The starting design is a 67-residue minibinder with two helices and an acidic tail, set against the archaeal 50S ribosomal protein L30e. All structures and binding outcomes here are computed, and none has been measured.

Target: MPIRLTRFHTPEERAVIERISQEVSVVKETGEIVYGAESTIQALQTETAQIVLITRYGKREIINKLKYLCKLSDTPFFMFPGDVRELGEACDRSHGISALAVLNPGSSDILKLNQGEDIESR

Starting design: EEEEEEDEDVDERMEIIEEAVEEAYIKLRRKGGFSDREIRRILINIAVKLFNEYGDDDDDDFDDEDD

Predicted starting complex, target first:
């Protein structure tokens, strides 16, 4: 079922949202992922997060705390161009989530989100 | 008393926490004997503890109840 987008997104943002949904699906099958701000913080404290996704339009306190912790832990993070409901839907969750942490990317290309390159521009 | 905006309180708490963590970083660097990874781990734990004590989160982070 396609993600229901409730904000005006550029074509680039829509493509990123759909890509993230695809990559998360692969992580769920072949890797390891945790959802929610609290689980993400625990992953940062234990140095098990390889990348963190954070909603751009969530609660500001949560966003600032997570960004700061990612910077302290030298963990890459990506600002998901949507709100908590949209990130939850991208992850096929029944409720909104403000962040997630990928512990093991498995066969996904989720880590390429933070490399500053197109995922398949070889 | 003027109405305090929650965003201003969040910003102030964030600044206090960041300054405390930076002070801890300086002290750990000045003391020496810590690797970069050890300092990072210590700072992360300090920051989380401070967020828990000064960033009083209520119950509305998100709903984990089953459907």
């Amino acid at each position: 079922m396609p993600i229901r987008l409730t904000r005006f997104h550029t074509p680039e943002e829509r493509a990123v949202i759909e890509r993230i949904s695809q990559e998360v699906s692969v992580v769920k099958e072949t890797g390891e992922i945790v959802y929610g701000a609290e689980s993400t913080i625990q992953a940062l404290q234990t140095e098990t997060a390889q990348i963190v996704l954070i909603t751009r339009y969530g609660k500001r306190e949560i966003i600032n705390k997570l960004k700061y912790l990612c910077k302290l832990s030298d963990t890459p993070f990506f600002m998901f161009p949507g709100d908590v409901r949209e990130l939850g839907e991208a992850c096929d969750r029944s409720h909104g989530i403000s962040a997630l942490a990928v512990l093991n990317p498995g066969s996904s290309d989720i880590l390429k989100l933070n490399q500053g390159e197109d995922i398949e521009s070889r | 008393e003027e109405e305090e905006e929650e965003d201003e309180d969040v910003d102030e708490r964030m600044e206090i926490i960041e300054e405390a963590v930076e002070e801890a970083y300086i002290k750990l660097r000045r003391k020496g004997g810590f690797s970069d990874r050890e300092i990072r781990r210590i700072l992360i734990n300090i920051a989380v503890k401070l967020f828990n004590e000064y960033g009083d989160d209520d119950d509305d982070d998100f709903d984990d109840e089953d459907d």

The binder's first helix runs along target Arg60, Glu61, Asn64, Tyr68 and Leu72. Its second covers target Ile41, Gln45, Lys65, Leu69 and Ser73, and also reaches Tyr68 and Leu72. Each candidate makes replacements in the parent sequence, the best design so far, and is compared with it.

## Candidate 1

What do D7E, R37T, V48F and F62I do together?

Result: The candidate ranks far lower, with no reliable pose. In the parent, second-helix Val48 fits against target Ile41, Gln45 and Leu69, where phenylalanine may be too bulky. Threonine also cannot keep binder Arg37's salt bridge to target Glu47.

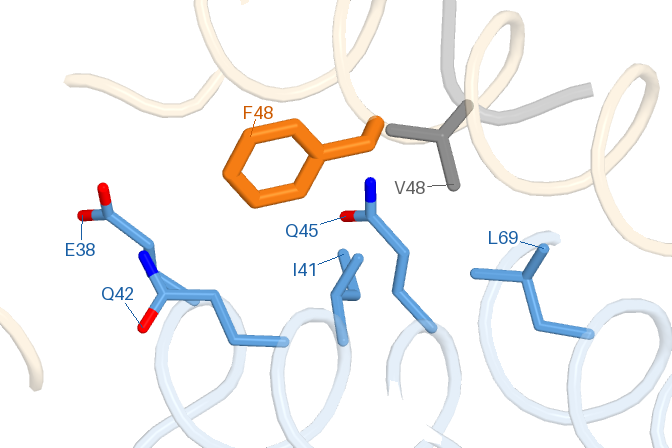
V48F near target Ile41, Gln45 and Leu69, with the old side chain gray, the new one orange and target residues blue. Each close-up shows one of several predicted models, with close polar atoms joined by dashes; the description keeps to bonds found in a majority of the models.

## Candidate 2

How does V21W fare with R40Y?

Result: Binding is predicted to weaken sharply. Binder Val21 rests on target Tyr68 and Leu72, and binder Arg40 on Leu72 and Ser73. Two aromatic rings could crowd this shared patch, though the model offers no dependable structure to check.

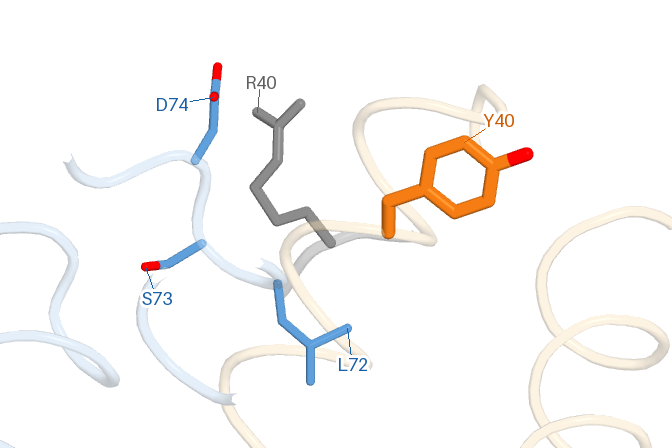
R40Y overlaid on the parent's pose, beside target Leu72, Ser73 and Asp74.

## Candidate 3

What about E18Q with R40A?

Result: This pair comes out far behind in the prediction, and its placement is uncertain. Glutamine preserves the shape of first-helix Glu18, which lies against target Tyr68. Alanine removes most of Arg40, probably giving up its reach to target Leu72 and Ser73.

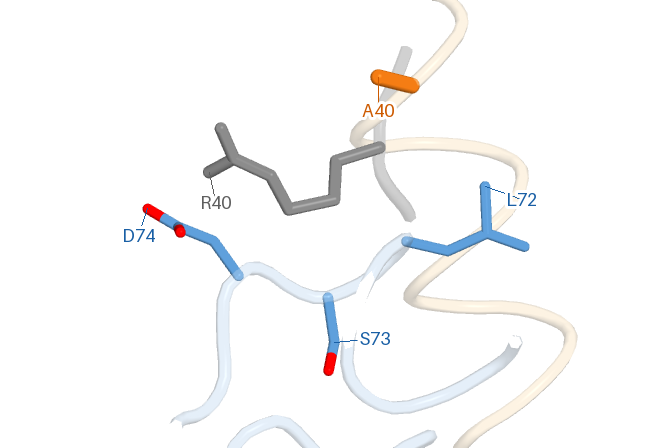
R40A on the parent's pose, near target Leu72, Ser73 and Asp74.

## Candidate 4

And E18Q with V21I?

Result: The candidate ranks lower. Both new side chains keep their target partners, but the binder shifts: its Met14 leaves target Tyr68, while its Asp59 gains a salt bridge to target Lys65. Isoleucine's extra carbon may nudge the first helix. The milder setback also suggests that R40A hurt candidate 3.

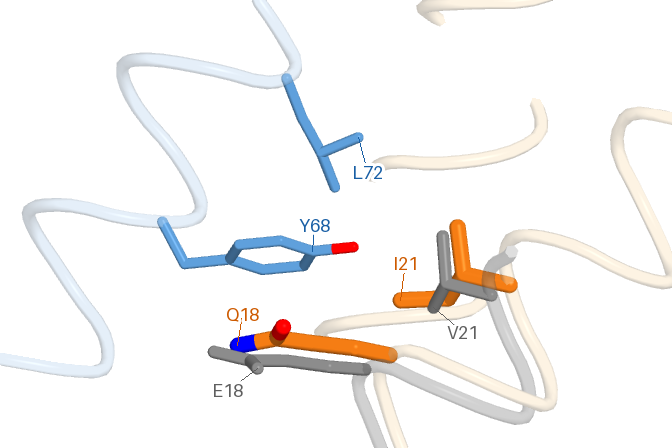
V21I and E18Q beside target Tyr68 and Leu72.

## Candidate 5

Where do V21A, I44Y, D57S and D63E lead?

Result: By the model, this design is much less likely to bind, and no trustworthy pose emerges. Second-helix Ile44 sits against target Gln45, Leu72 and Ser73, possibly too close for tyrosine, while alanine offers less packing surface than Val21. The two replaced tail residues had little or no contact.

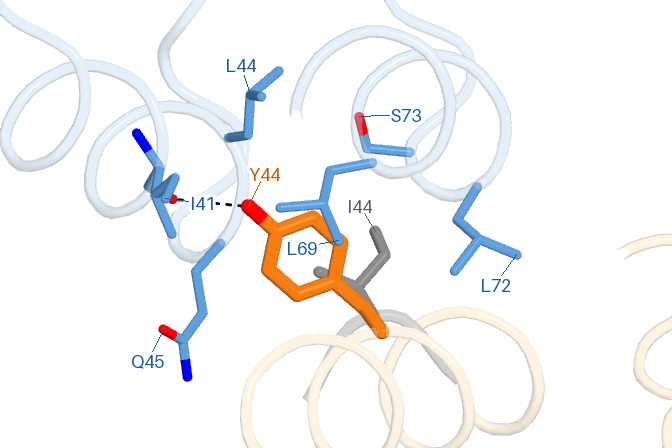
I44Y among target Gln45, Leu69, Leu72 and Ser73.

## Candidate 6

What happens when R40A joins Y54L?

Result: Predicted binding weakens greatly, leaving the pose unresolved. Binder Tyr54 has no consistent target partner, so suspicion again falls on shortening Arg40, although an effect of Y54L on the binder's fold remains possible.

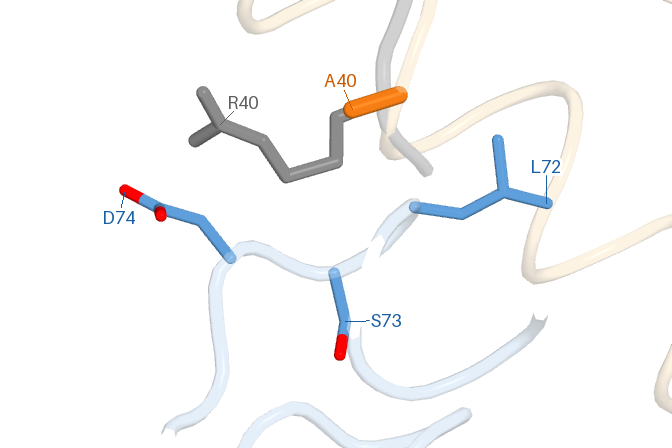
R40A superimposed on the parent's pose, by target Leu72, Ser73 and Asp74.

## Candidate 7

How do R41H and I44Y perform?

Result: They rank far lower, without a credible pose. Binder Arg41 only grazes target Glu47, so the bulky tyrosine at 44, shared with candidate 5, is the likelier cause.

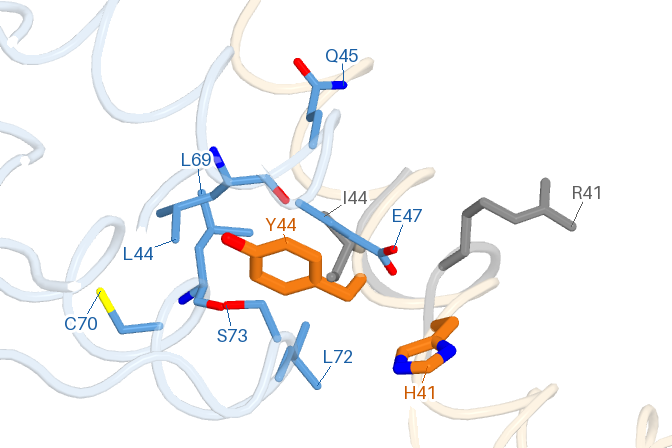
I44Y and R41H on the parent's pose, near target Gln45, Glu47, Leu72 and Ser73.

## Candidate 8

What follows from R13G and D57R?

Result: The prediction puts this pair far behind and cannot place it reliably. Glycine removes first-helix Arg13's salt bridge to target Glu61 and tends to loosen helices. Tail residue Asp57 had no regular contact, but reversing its charge could matter too.

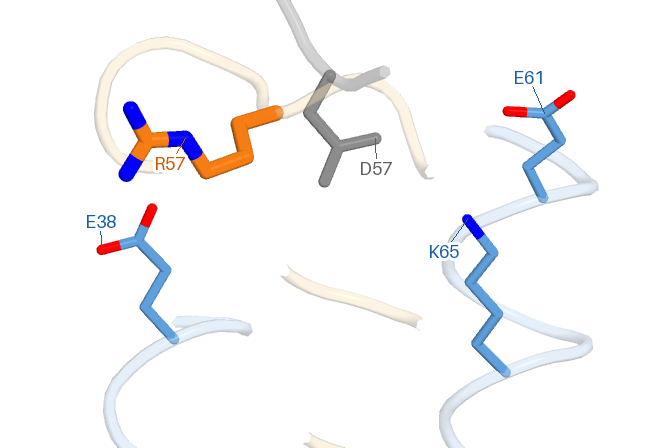
D57R near target Glu38, Glu61 and Lys65.

## Candidate 9

What is the effect of D11M, E18Q, F51Q and D67T?

Result: The design is much less likely to bind in the model, which finds no convincing pose. Second-helix Phe51 lies against target Lys65, Tyr68 and Leu69, a largely hydrophobic surface that probably suits glutamine poorly. Methionine also forfeits binder Asp11's salt bridge to target Arg60.

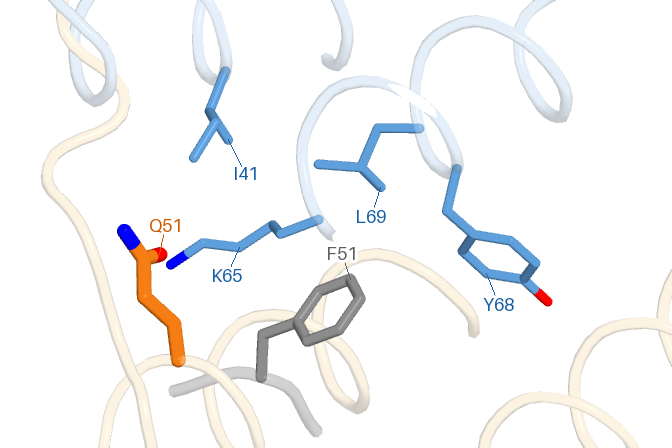
F51Q laid onto the parent's pose, by target Lys65, Tyr68 and Leu69.

## Candidate 10

How does F51Y do alongside D60N?

Result: It comes out behind in the prediction. Tyrosine keeps all three of Phe51's partners, though its hydroxyl may be awkward to bury. In the tail, Asn60 loses the salt bridge Asp60 made with target Lys59, and Asp66 gains contact with target His95. Neither replacement can be singled out.

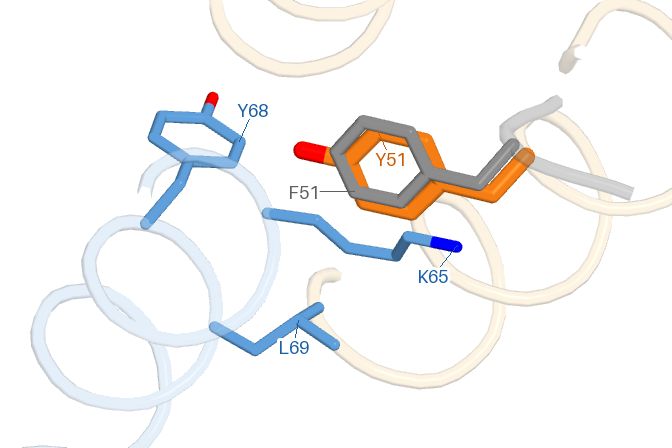
F51Y against target Lys65, Tyr68 and Leu69.

## Candidate 11

What about M14R, L43F, F51W and F62Y?

Result: A large drop in binding is predicted, with no settled pose. Binder Met14 and Phe51 both touch target Tyr68, so a new charge and a larger ring may disrupt the same patch. Binder Leu43 and Phe62 only brush the target.

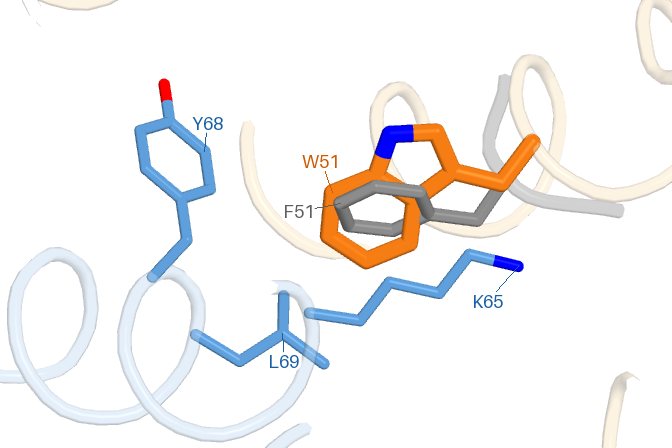
F51W beside target Lys65, Tyr68 and Leu69.

## Candidate 12

What do I44T and D60A bring?

Result: The pair is predicted to strengthen binding and becomes the parent sequence. Binder Thr44 keeps contact with target Gln45 but releases Leu72 and Ser73; a small polar side chain may suit that glutamine. Ala60 gives up the bridge to target Lys59, while binder Asp67 forms one with target Arg93. The Lys59 bridge therefore looks dispensable, though credit cannot be divided between the replacements.

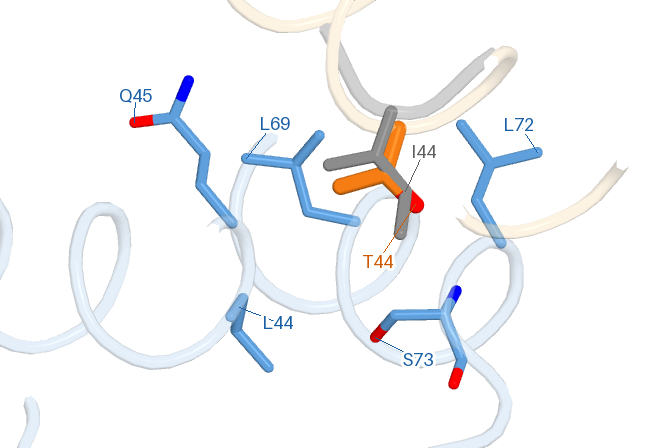
I44T near target Gln45, Leu72 and Ser73.

## Candidate 13

How does this parent respond to D11W, E18I, F51K and D64H?

Result: The candidate ranks far lower and lacks a reliable pose. Lysine replaces Phe51's ring with a positive charge near target Lys65, plausibly trading packing for repulsion. Replacing binder Glu18 could further disturb target Tyr68's contacts.

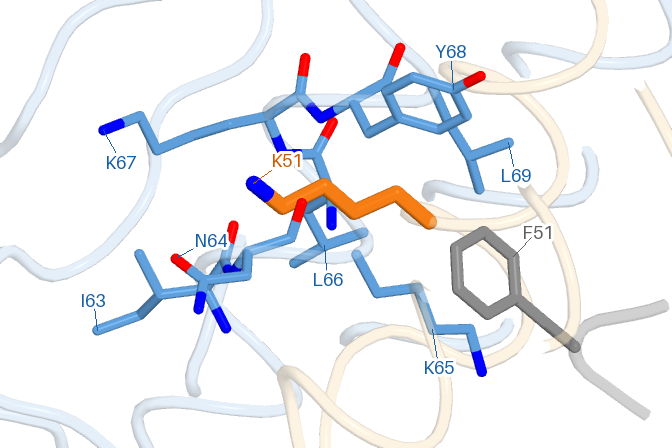
F51K overlaid on the parent's pose, near target Lys65, Tyr68 and Leu69.

## Candidate 14

What comes of V10G, R40L, T44S and F51E?

Result: They fall far behind in the prediction, with the pose in doubt. All four alter contacts: binder Val10 with target Glu61, Arg40 now with target Ser73 and Asp74, Thr44 with target Gln45, and Phe51 with its hydrophobic patch. Losing the ring is one of several plausible causes.

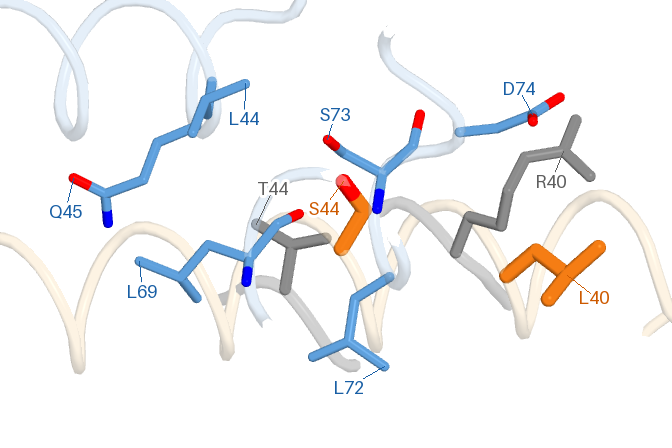
T44S and R40L on the parent's pose, near target Gln45, Ser73 and Asp74.

## Candidate 15

How do I17V and V21I fare?

Result: Predicted binding weakens sharply, and no dependable pose remains. Binder Ile17 has no stable target contact, whereas Val21 touches target Tyr68 and Leu72. As in candidate 4, isoleucine may fit less well, but contacts alone do not explain so large a drop.

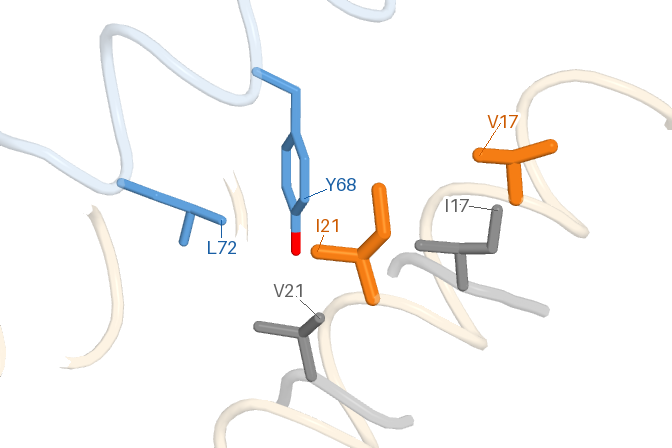
V21I and I17V superimposed on the parent's pose, by target Tyr68 and Leu72.

## Candidate 16

What do V10A, I17V, D56A and D67Q do?

Result: The design ranks higher and is carried forward. Binder Ala10 still touches target Glu61, and Val17 just reaches target Tyr68. Ala56 removes a negative tail charge close to Glu61, plausibly easing repulsion, while Gln67 gives up the bridge to target Arg93. No replacement is isolated, but tolerance of I17V here points toward V21I in candidate 15.

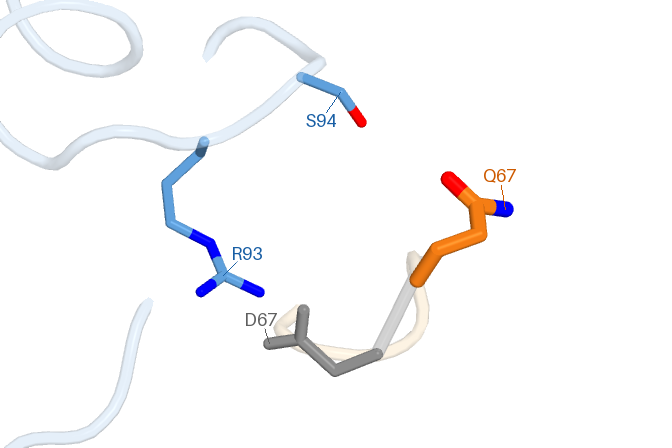
D67Q near target Arg93 and Ser94.

## What the predictions favor

Candidate 16 is the best design overall, carrying V10A, I17V, I44T, D56A, D60A and D67Q. It ranks above the starting design, with a confidently predicted interface.

Final design: EEEEEEDEDADERMEIVEEAVEEAYIKLRRKGGFSDREIRRILTNIAVKLFNEYGADDDADFDDEDQ

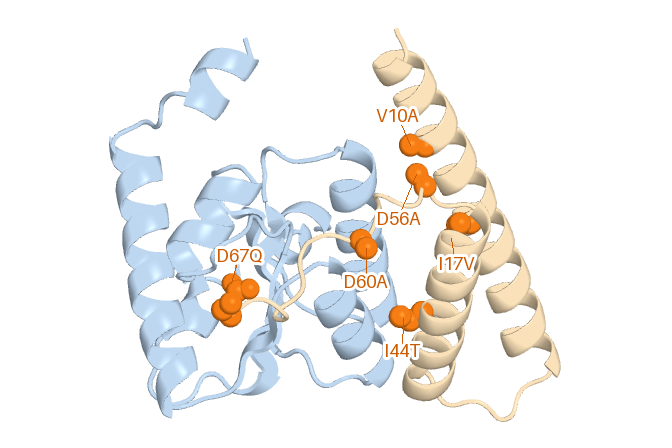
The final complex, with the target pale blue, the binder pale orange and side chains that differ from the start as orange spheres.

The predictions favor a closely fitted hydrophobic center: binder Phe51 on target Lys65, Tyr68 and Leu69, Val48 on target Ile41, Gln45 and Leu69, and Val21 on target Leu72. Binder Met14 and Glu18 complete the packing around Tyr68. Every candidate replacing 21, 48 or 51 ranks lower, though always with other replacements present, so bulkier or more polar residues there look best avoided.

Beside target Gln45, the favored design has a small threonine at 44 and a hydrogen bond from binder Asn45; both designs with tyrosine at 44 rank far lower. Position 40 appears to need arginine's length and charge near target Asp74.

Around the edge, it keeps complementary charges: binder Asp11 with target Arg60, Arg13 with target Glu61, Arg37 with target Glu47, and Asp59 with target Lys65. The tail's bridges to target Lys59 and Arg93 seem expendable, and the predictions favor keeping its acidic side chains away from target Glu61.